Side-chain swaps in an antibody Fv against YhbY

The target is the ribosome assembly RNA-binding protein YhbY from Betaproteobacteria.

Target sequence (residues cited without a prefix): MPLTAAQRKSLKARAHALQPVVLIGGNGLTEAVLKEIDASLKAHELIKVHVAGEDKQTRELLQAEICGQVSAEPVQAIGRMLVIYREKPASGTQGSKASSRRRTPRQTKRSFQGHE

Starting Fv (heavy chain H: and light chain L:, each numbered sequentially): VH: QVQLVQSGGEVKKPGASVKVSCKASGYSISAYHTSWVRQAPGQGLEWMGWILSFLDKTNYEQKFQGRVTMTTDTSTGTAYMELRSLTSDDTAVYYCARLVYVAAGYVYIAIMDVWGQGTTVTVSS VL: DIQLTQSPDSLAVSLGERATINCKSSQSLLNSQNGENALAWYQQKPGQPPKLLIYWASTRASGVPDRFSGSGSGTDFTLTISSLQAEDVAVYYCQQAYTLPYTFGGGTKVDIK

Predicted complex (target, then binder):
């Protein structure tokens, strides 16, 4: 499901203090970079990706490709930073600790503007 | 230069299987969806499904579910489409195509930007 | 599944004249968030694979001549070749990219009159 405007605004605010966790350098969007992005989304849900050495048009193309390939939602593209979001699948008991949590799943698997 | 090169044409009997190869050059095949589309003689295009191997994902059109298997071999950069239990209705040119995503605002769609040359499969009794 | 109906099935157009190809979708392809339509157009010349021409209903792919234009919204779409050239003899297909499974129109064959 695409993000609503309210969801995007909230995620932009959360992202403001984040540091980039993935760098896309001169080799562009490789399988290794995509695996790193996928792993970072699994760990953090909301990440910044720094794109070095590309013009604005190329950075916009990269954000669309990344989000399509890893089933993530674009949040923001400012300067050389791409902010993307992917909600973790709901897990009934996984992640239970001293503080038990149940999240209402966001249905990211049902985004139909591209592939899943 | 991005390119997809497919295996040569095949003649099969009803009930047999066919496995078509699609070799990518100029990009990592496992980093993009590879779509398969067929075209029966004198007919239009029919989407069969896609594979995205780095996430172990496939999506098959319902009429092919159970008869089709799509795989990749990352060491050779090659995608494969195997279609089983062939009938004469499966006579067609089979294409592989790279899927890429294009955005308009915060929304993106998938398009097939690079296509293989096609593989003719003829099923005759 | 989304059905796409193209018309006409074939047309013959004199060199330098306009060719108009229609595609009708069984449901809306409009994304209300961006006001854009999830429709692509492909060209298939004889003996060749399809080639992407247009996406988002009206955006030309890289390298596509500006005589090719797309328009329309919702369920009704048009591909226009403003001045037909000899190399434009082909079958043209619309494709919806709104939801899986992806589907194509039946094709429109364009010939020189």
């Amino acid at each position: 499901m695409p993000l609503t405007a309210a969801q995007r605004k909230s995620l932009k605010a959360r992202a403001h203090a984040l540091q980039p966790v993935v760098l896309i350098g001169g080799n562009g969007l490789t399988e290794a970079v995509l695996k790193e992005i996928d792993a970072s989304l699994k760990a953090h849900e909301l990440i910044k990706v720094h794109v070095a050495g590309e013009d604005k048009q190329t950075r916009e193309l990269l954000q669309a490709e990344i989000c399509g390939q890893v089933s993530a939602e674009p949040v923001q593209a400012i300067g050389r930073m791409l902010v993307i979001y992917r909600e973790k699948p709901a897990s009934g008991t996984q992640g239970s600790k001293a503080s038990s949590r149940r999240r209402t799943p966001r249905q990211t698997k049902r985004s139909f503007q591209g592939h899943e | 230069q991005v390119q997809l090169v497919q295996s040569g044409g095949e003649v099969k009997k009803p009930g047999a299987s066919v496995k078509v190869s699609c070799k990518a050059s100029g990009y990592s095949i496992s980093a993009y969806h590879t779509s398969w589309v067929r075209q029966a003689p004198g007919q239009g295009l029919e989407w069969m499904g896609w594979i995205l191997s780095f996430l172990d994902k496939t999506n098959y059109e319902q009429k092919f579910q159970g008869r089709v298997t799509m795989t990749t071999d990352t060491s050779t950069g090659t995608a494969y489409m195997e279609l089983r239990s062939l009938t004469s209705d499966d006579t067609a040119v089979y294409y592989c195509a790279r899927l890429v995503y294009v955005a308009a605002g915060y929304v993106y769609i998938a398009i097939m930007d690079v296509w293989g040359q096609g593989t003719t499969v003829t099923v005759s009794s | 599944d989304i059905q796409l109906t193209q018309s006409p099935d074939s047309l013959a157009v004199s060199l330098g004249e306009r060719a108009t190809i229609n595609c009708k979708s069984s449901q809306s392809l409009l994304n209300s968030q961006n006001g854009e339509n999830a429709l692509a157009w492909y060209q298939q010349k004889p003996g060749q694979p399809p080639k992407l021409l247009i996406y988002w209903a009206s955006t030309r792919a890289s390298g596509v001549p500006d005589r090719f234009s797309g328009s329309g919204s919702g369920t009704d779409f048009t591909l226009t070749i403003s001045s037909l050239q000899a190399e434009d003899v082909a079958v043209y297909y619309c494709q919806q990219a709104y939801t899986l499974p992806y589907t194509f129109g039946g094709g429109t064959k364009v010939d020189i009159k």

All structures and binding outcomes here come from prediction, and none has been measured.

Round 1 tests L:Y102W in CDR-L3, where the tyrosine only grazes G114 in the target's C-terminal tail. Predicted binding is essentially unchanged. The tryptophan finds no stable partner, the pose shifts, and L:Q33 loses its hydrogen bond to the backbone of target residue L3. The larger ring appears to add little here, and the starting Fv remains the working design.

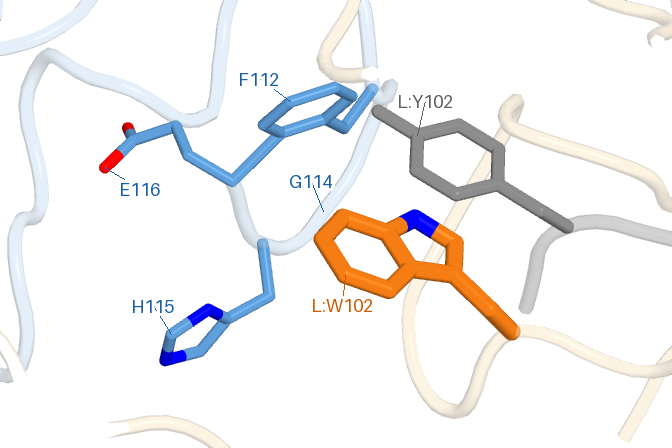
L:Y102W near F112, G114, H115 and E116, with the old side chain gray, the new one orange and target residues blue. These views use one predicted model apiece and draw its polar contacts as dashes; some don't hold up in repeat predictions, and the text doesn't count them.

Round 2 combines H:W50N + H:V100L + L:T99W. H:W50 in CDR-H2 has no consistent target contact, H:V100 in CDR-H3 brushes E65, and L:T99 in CDR-L3 brushes F112. The result is a predicted loss. The variant has no reliable pose, and the sparse original contacts do not explain why.

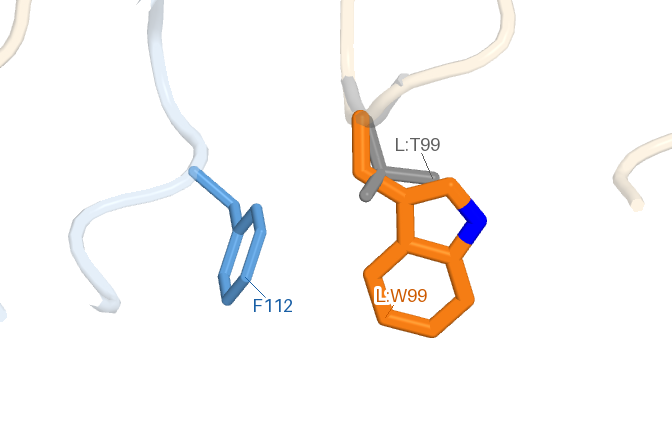
L:T99W beside F112, overlaid on the earlier design's pose.

Round 3 makes H:Y108I in CDR-H3. The tyrosine hydrogen-bonds to the backbone of C67 and A72 and lies against C67, G68 and P74. A large predicted loss follows, and the complex cannot be placed with confidence. Isoleucine has neither the hydroxyl nor the ring's reach, which this design probably depends on.

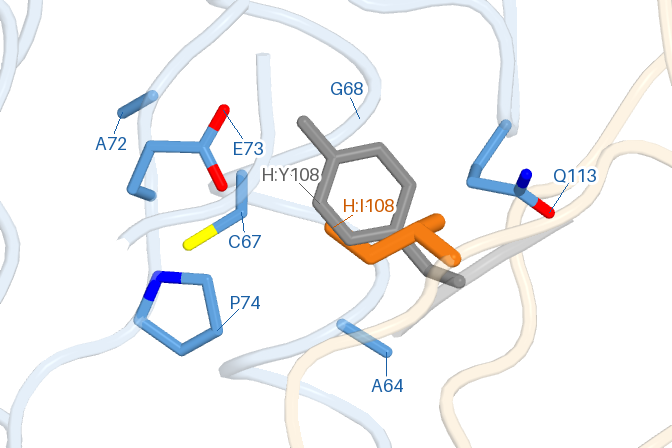
H:Y108I among A64, C67, G68, A72 and P74, overlaid on the earlier design's pose.

Round 4 pairs H:S30N + H:V107M. The CDR-H1 serine hydrogen-bonds to E31, and the CDR-H3 valine rests on Q113. This gives a large predicted loss, with no dependable pose. Either longer side chain could disturb a close fit, but their effects cannot be separated.

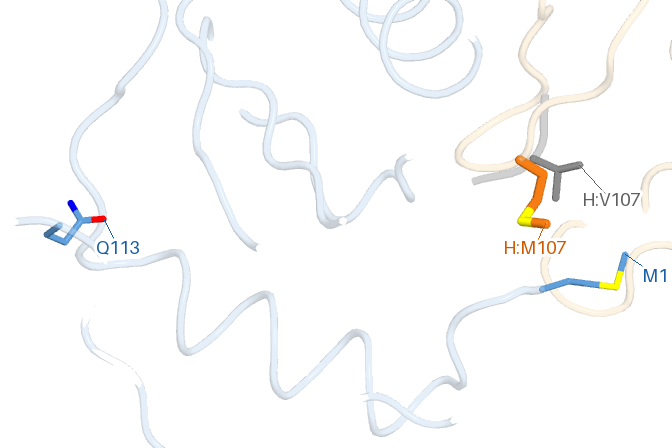
H:V107M with target residues M1 and Q113.

In round 5, L:T99Q replaces the threonine that lightly touches F112. The prediction stays level and the swap is not kept. The pose moves and the glutamine makes no lasting contact, suggesting that the touch on F112 matters little.

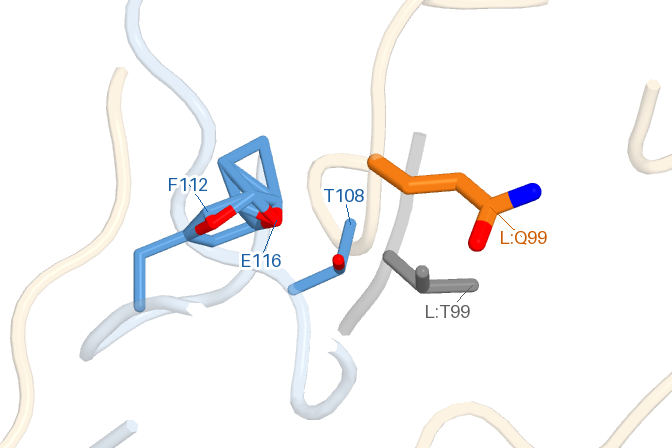
L:T99Q with T108, F112 and E116.

Round 6 tries H:L99T + L:N31H. The CDR-H3 leucine skims E65 and Q69, while the CDR-L1 asparagine has no regular partner. No clear predicted change results, so neither is retained. The threonine skims only E65, and the histidine stays unengaged. The shifted pose gives up the hydrogen bond from H:H33 to Q69, that from L:Q33 to the target backbone, and the packing of H:Y108 on P74, apparently at little net cost.

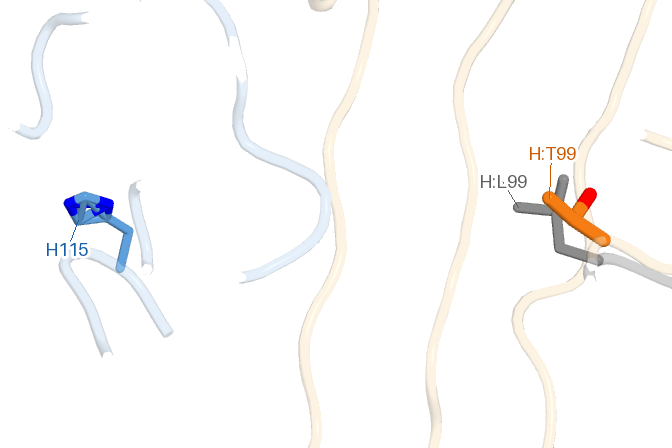
H:L99T with H115.

Round 7 applies L:N31I to the same unengaged asparagine. It yields a predicted gain and enters the working design. The isoleucine has no stable target contact either, but the pose adjusts: H:Y106 reaches V75, H:V107 packs against P2, and L:Q33 moves its hydrogen bond from the backbone of target residue L3 to that of P2. The benefit is probably indirect, perhaps through a change in CDR-L1 shape that histidine does not produce.

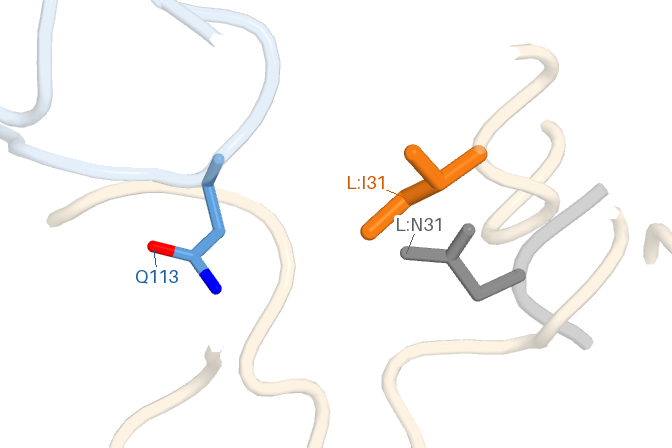
L:N31I with Q113.

Round 8 introduces H:Y32R + H:A103L. The CDR-H1 tyrosine lies against E65, and the CDR-H3 alanine just reaches A64. The pair produces a predicted loss. In a shifted pose, the arginine forms a salt bridge with E65 and the leucine packs on A64. These favorable-looking contacts do not explain the result, although an exposed salt bridge often barely repays the cost of shedding water.

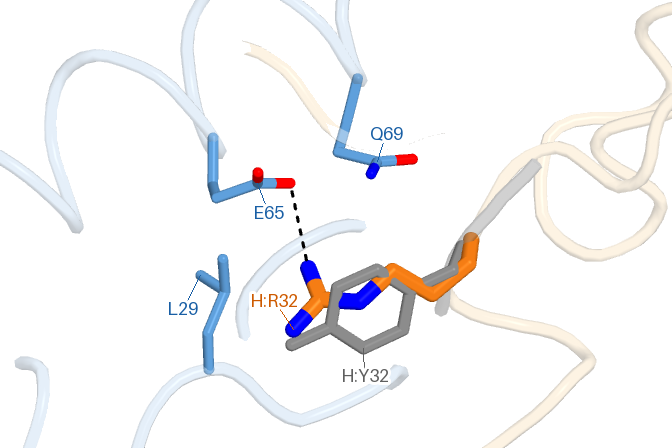
H:Y32R with target residues L29, E65 and Q69.

Round 9 tests H:H33K + H:Y108I. The CDR-H1 histidine packs on Q69, with side-chain and backbone hydrogen bonds to it, and the tyrosine still holds the C67, G68, A72 and P74 patch. The outcome is a predicted gain, and both swaps are carried forward. The lysine keeps the backbone bond to Q69 and donates a hydrogen bond to the G68 backbone, near a helix end where exposed carbonyls suit a positive charge. The isoleucine covers the nonpolar A64, C67 and P74. As the pose shifts, H:L99 gains a backbone hydrogen bond to Q69, and H:V100 takes over packing on E65 from H:Y101. Given the large predicted loss for H:Y108I in round 3, it seems to need the lysine, the intervening L:N31I, or both.

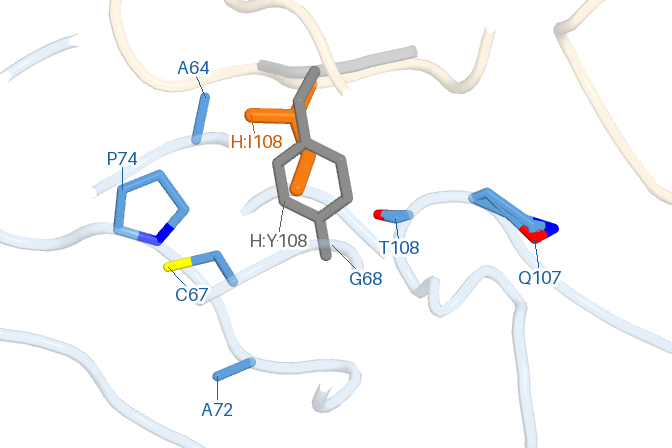
H:Y108I among A64, C67, G68, A72 and P74.

Round 10 makes H:Y106S, at a CDR-H3 tyrosine spread across R8, P74, V75 and Q76. A predicted loss results. Serine only grazes R8 and P74, the pose shifts, and L:Q33 loses its bond to P2. A broad ring probably bridges the R8 helix and the neighboring strand in a way that a small side chain cannot.

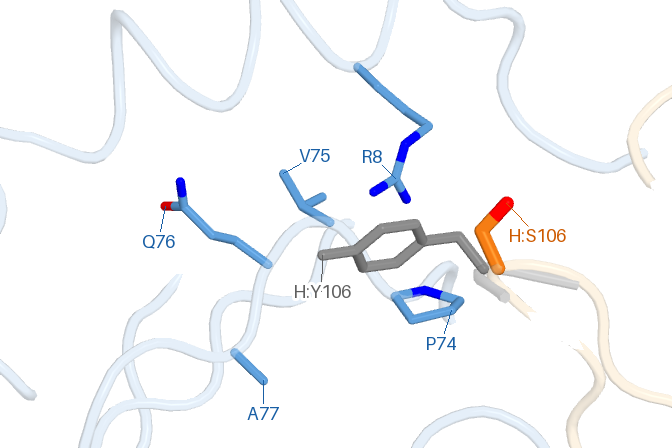
H:Y106S with R8, P74, V75, Q76 and A77.

In round 11, L:T99I replaces a threonine that now brushes Q113. The swap brings a predicted loss. The Fv adopts a different pose, with the isoleucine lightly touching G53 and R80. Since polar glutamine was tolerated earlier, added hydrophobicity may be unhelpful here, though the contacts give no firm reason.

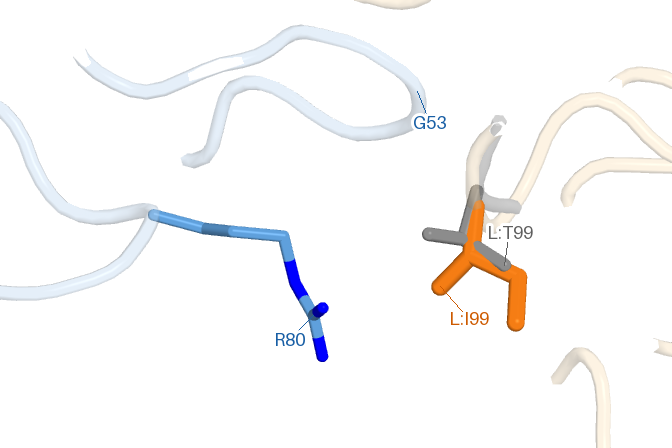
L:T99I with G53 and R80, the old binder overlaid on the new pose.

Round 12 combines H:L55Y + H:Y106D + L:Y98T. The CDR-H2 leucine rests on D38, H:Y106 covers R8 and P74 to Q76, and L:Y98 in CDR-L3 has no persistent contact. The predicted loss is large, and no trustworthy pose emerges. Removing the H:Y106 ring may contribute, as in round 10, even though aspartate could in principle pair with R8. The other swaps may also share the cost.

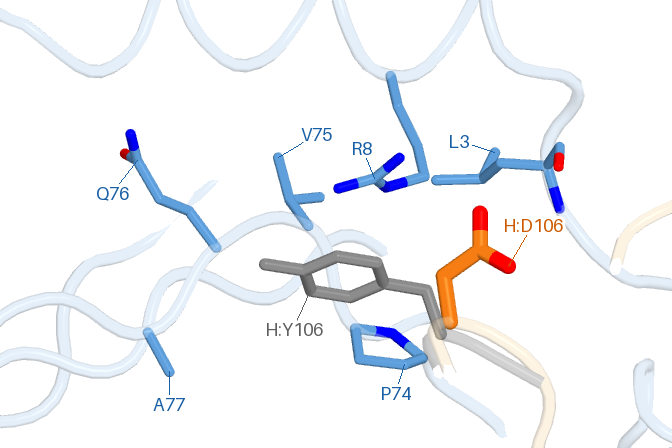
H:Y106D with R8, P74, V75 and Q76, overlaid on the earlier design's pose.

Round 13 tests H:F54Y + H:Y101F. The CDR-H2 phenylalanine sits among E31, L34, K35 and V70, while the CDR-H3 tyrosine packs on G68 and Q69 and bonds to E65 through its backbone. Together they give a large predicted loss. The Fv docks differently, with H:Y54 against target residue L23. H:F101 lies on target residues N27, G28, L29, E54 and L62, with a backbone hydrogen bond to G28. Burying a hydroxyl near V70 could be costly, but neither swap is tested alone.

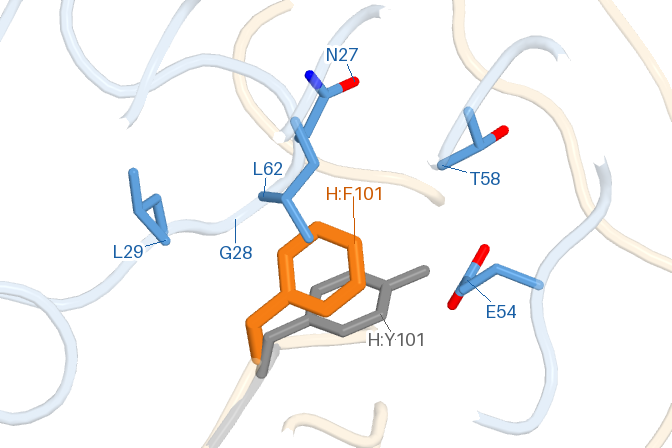
H:Y101F with target residues N27, G28, L29, E54 and L62, the old binder overlaid on the new pose.

Round 14 makes H:I111V + L:A97V + L:Y102W, in CDR-H3 and CDR-L3. None of the old residues contacts the target consistently. A predicted gain follows, and all three join the working design. H:V111 remains unengaged, L:V97 brushes G114, and L:W102 brushes G114 and E116. Such light contacts explain little, though repacking between the loops may help seat the target's tail. L:Y102W alone was neutral in round 1, and no single swap can be credited.

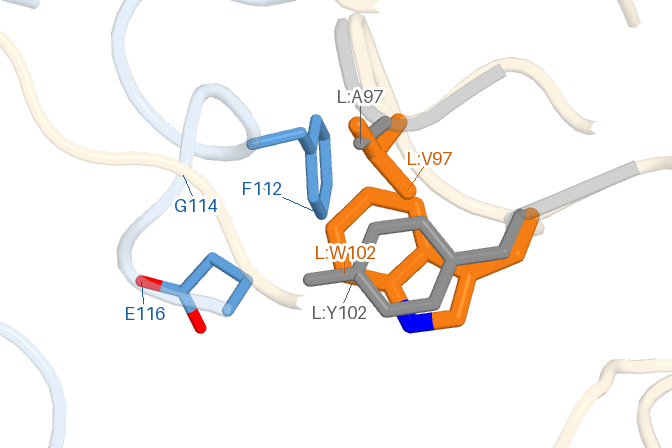
L:Y102W and L:A97V with F112, G114 and E116.

Round 15 pairs H:L55N + H:A110M. The leucine packs against D38, and the CDR-H3 alanine just touches G114. The variant shows a large predicted loss and has no reliable pose. Lost packing on D38 or crowding of the tail by methionine could be responsible.

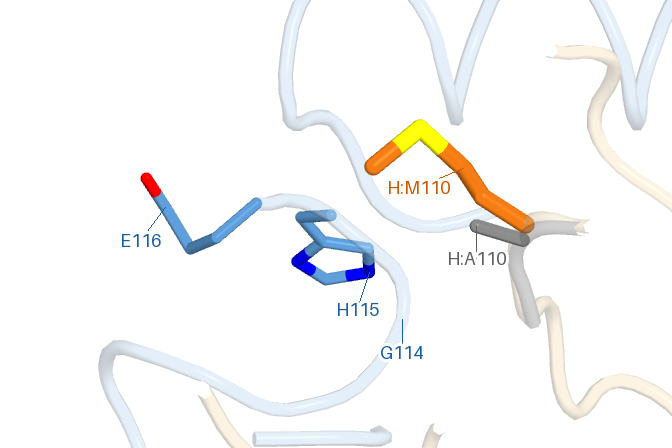
H:A110M with G114, H115 and E116, overlaid on the earlier design's pose.

Round 16 tries H:Y101L + H:Y106S + L:Q33R. H:Y101 bonds to E65 through its backbone and lies on G68, Q69 and H115. H:Y106 spans R8 and P74 to Q76, and L:Q33 in CDR-L1 packs on P2 and bonds to its backbone. The result is a large predicted loss, with the docking left uncertain. H:Y106S was unfavorable alone, and altering the other contacts probably compounds it.

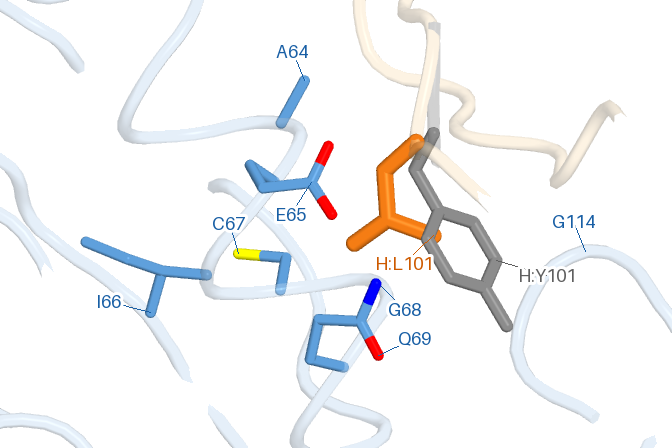
H:Y101L with E65, G68, Q69 and G114, overlaid on the earlier design's pose.

The best design is the one from round 14, carrying H:H33K + H:Y108I + H:I111V + L:N31I + L:A97V + L:Y102W. It shows a large predicted gain over the start, and its interface is modelled with confidence.

Final Fv: VH: QVQLVQSGGEVKKPGASVKVSCKASGYSISAYKTSWVRQAPGQGLEWMGWILSFLDKTNYEQKFQGRVTMTTDTSTGTAYMELRSLTSDDTAVYYCARLVYVAAGYVIIAVMDVWGQGTTVTVSS VL: DIQLTQSPDSLAVSLGERATINCKSSQSLLISQNGENALAWYQQKPGQPPKLLIYWASTRASGVPDRFSGSGSGTDFTLTISSLQAEDVAVYYCQQVYTLPWTFGGGTKVDIK

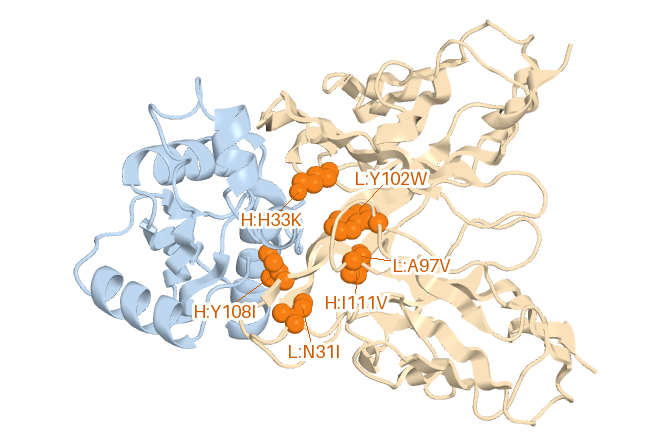
The whole final complex, with the target pale blue, the binder pale orange and side chains that differ from the start as orange spheres.

The predictions favor a binder that grips the target helix from A64 to V70 and the strand beyond it. H:K33 supplies a donor for the G68 and H115 backbones, the backbones of H:L99 and H:Y101 bond to Q69 and E65, and H:Y32, H:V100 and H:Y101 pack along the helix. Nonpolar H:I108 covers A64 and C67, but is favored only alongside H:K33 and L:I31. Position H:106 wants a broad side chain such as tyrosine over R8 and P74 to Q76.

On the neighboring helix, the predictions favor keeping hydrophobic H:F54 and H:L55 and the small donor H:S30, although these are only changed in combinations. At the edges, H:V107 and L:Q33 hold P2, while H:W50 and L:L100 meet E116. The predictions disfavor shrinking H:106, placing isoleucine at L:99, and altering several established contacts at once. They also caution against assuming that an added salt bridge or extra bulk will improve binding.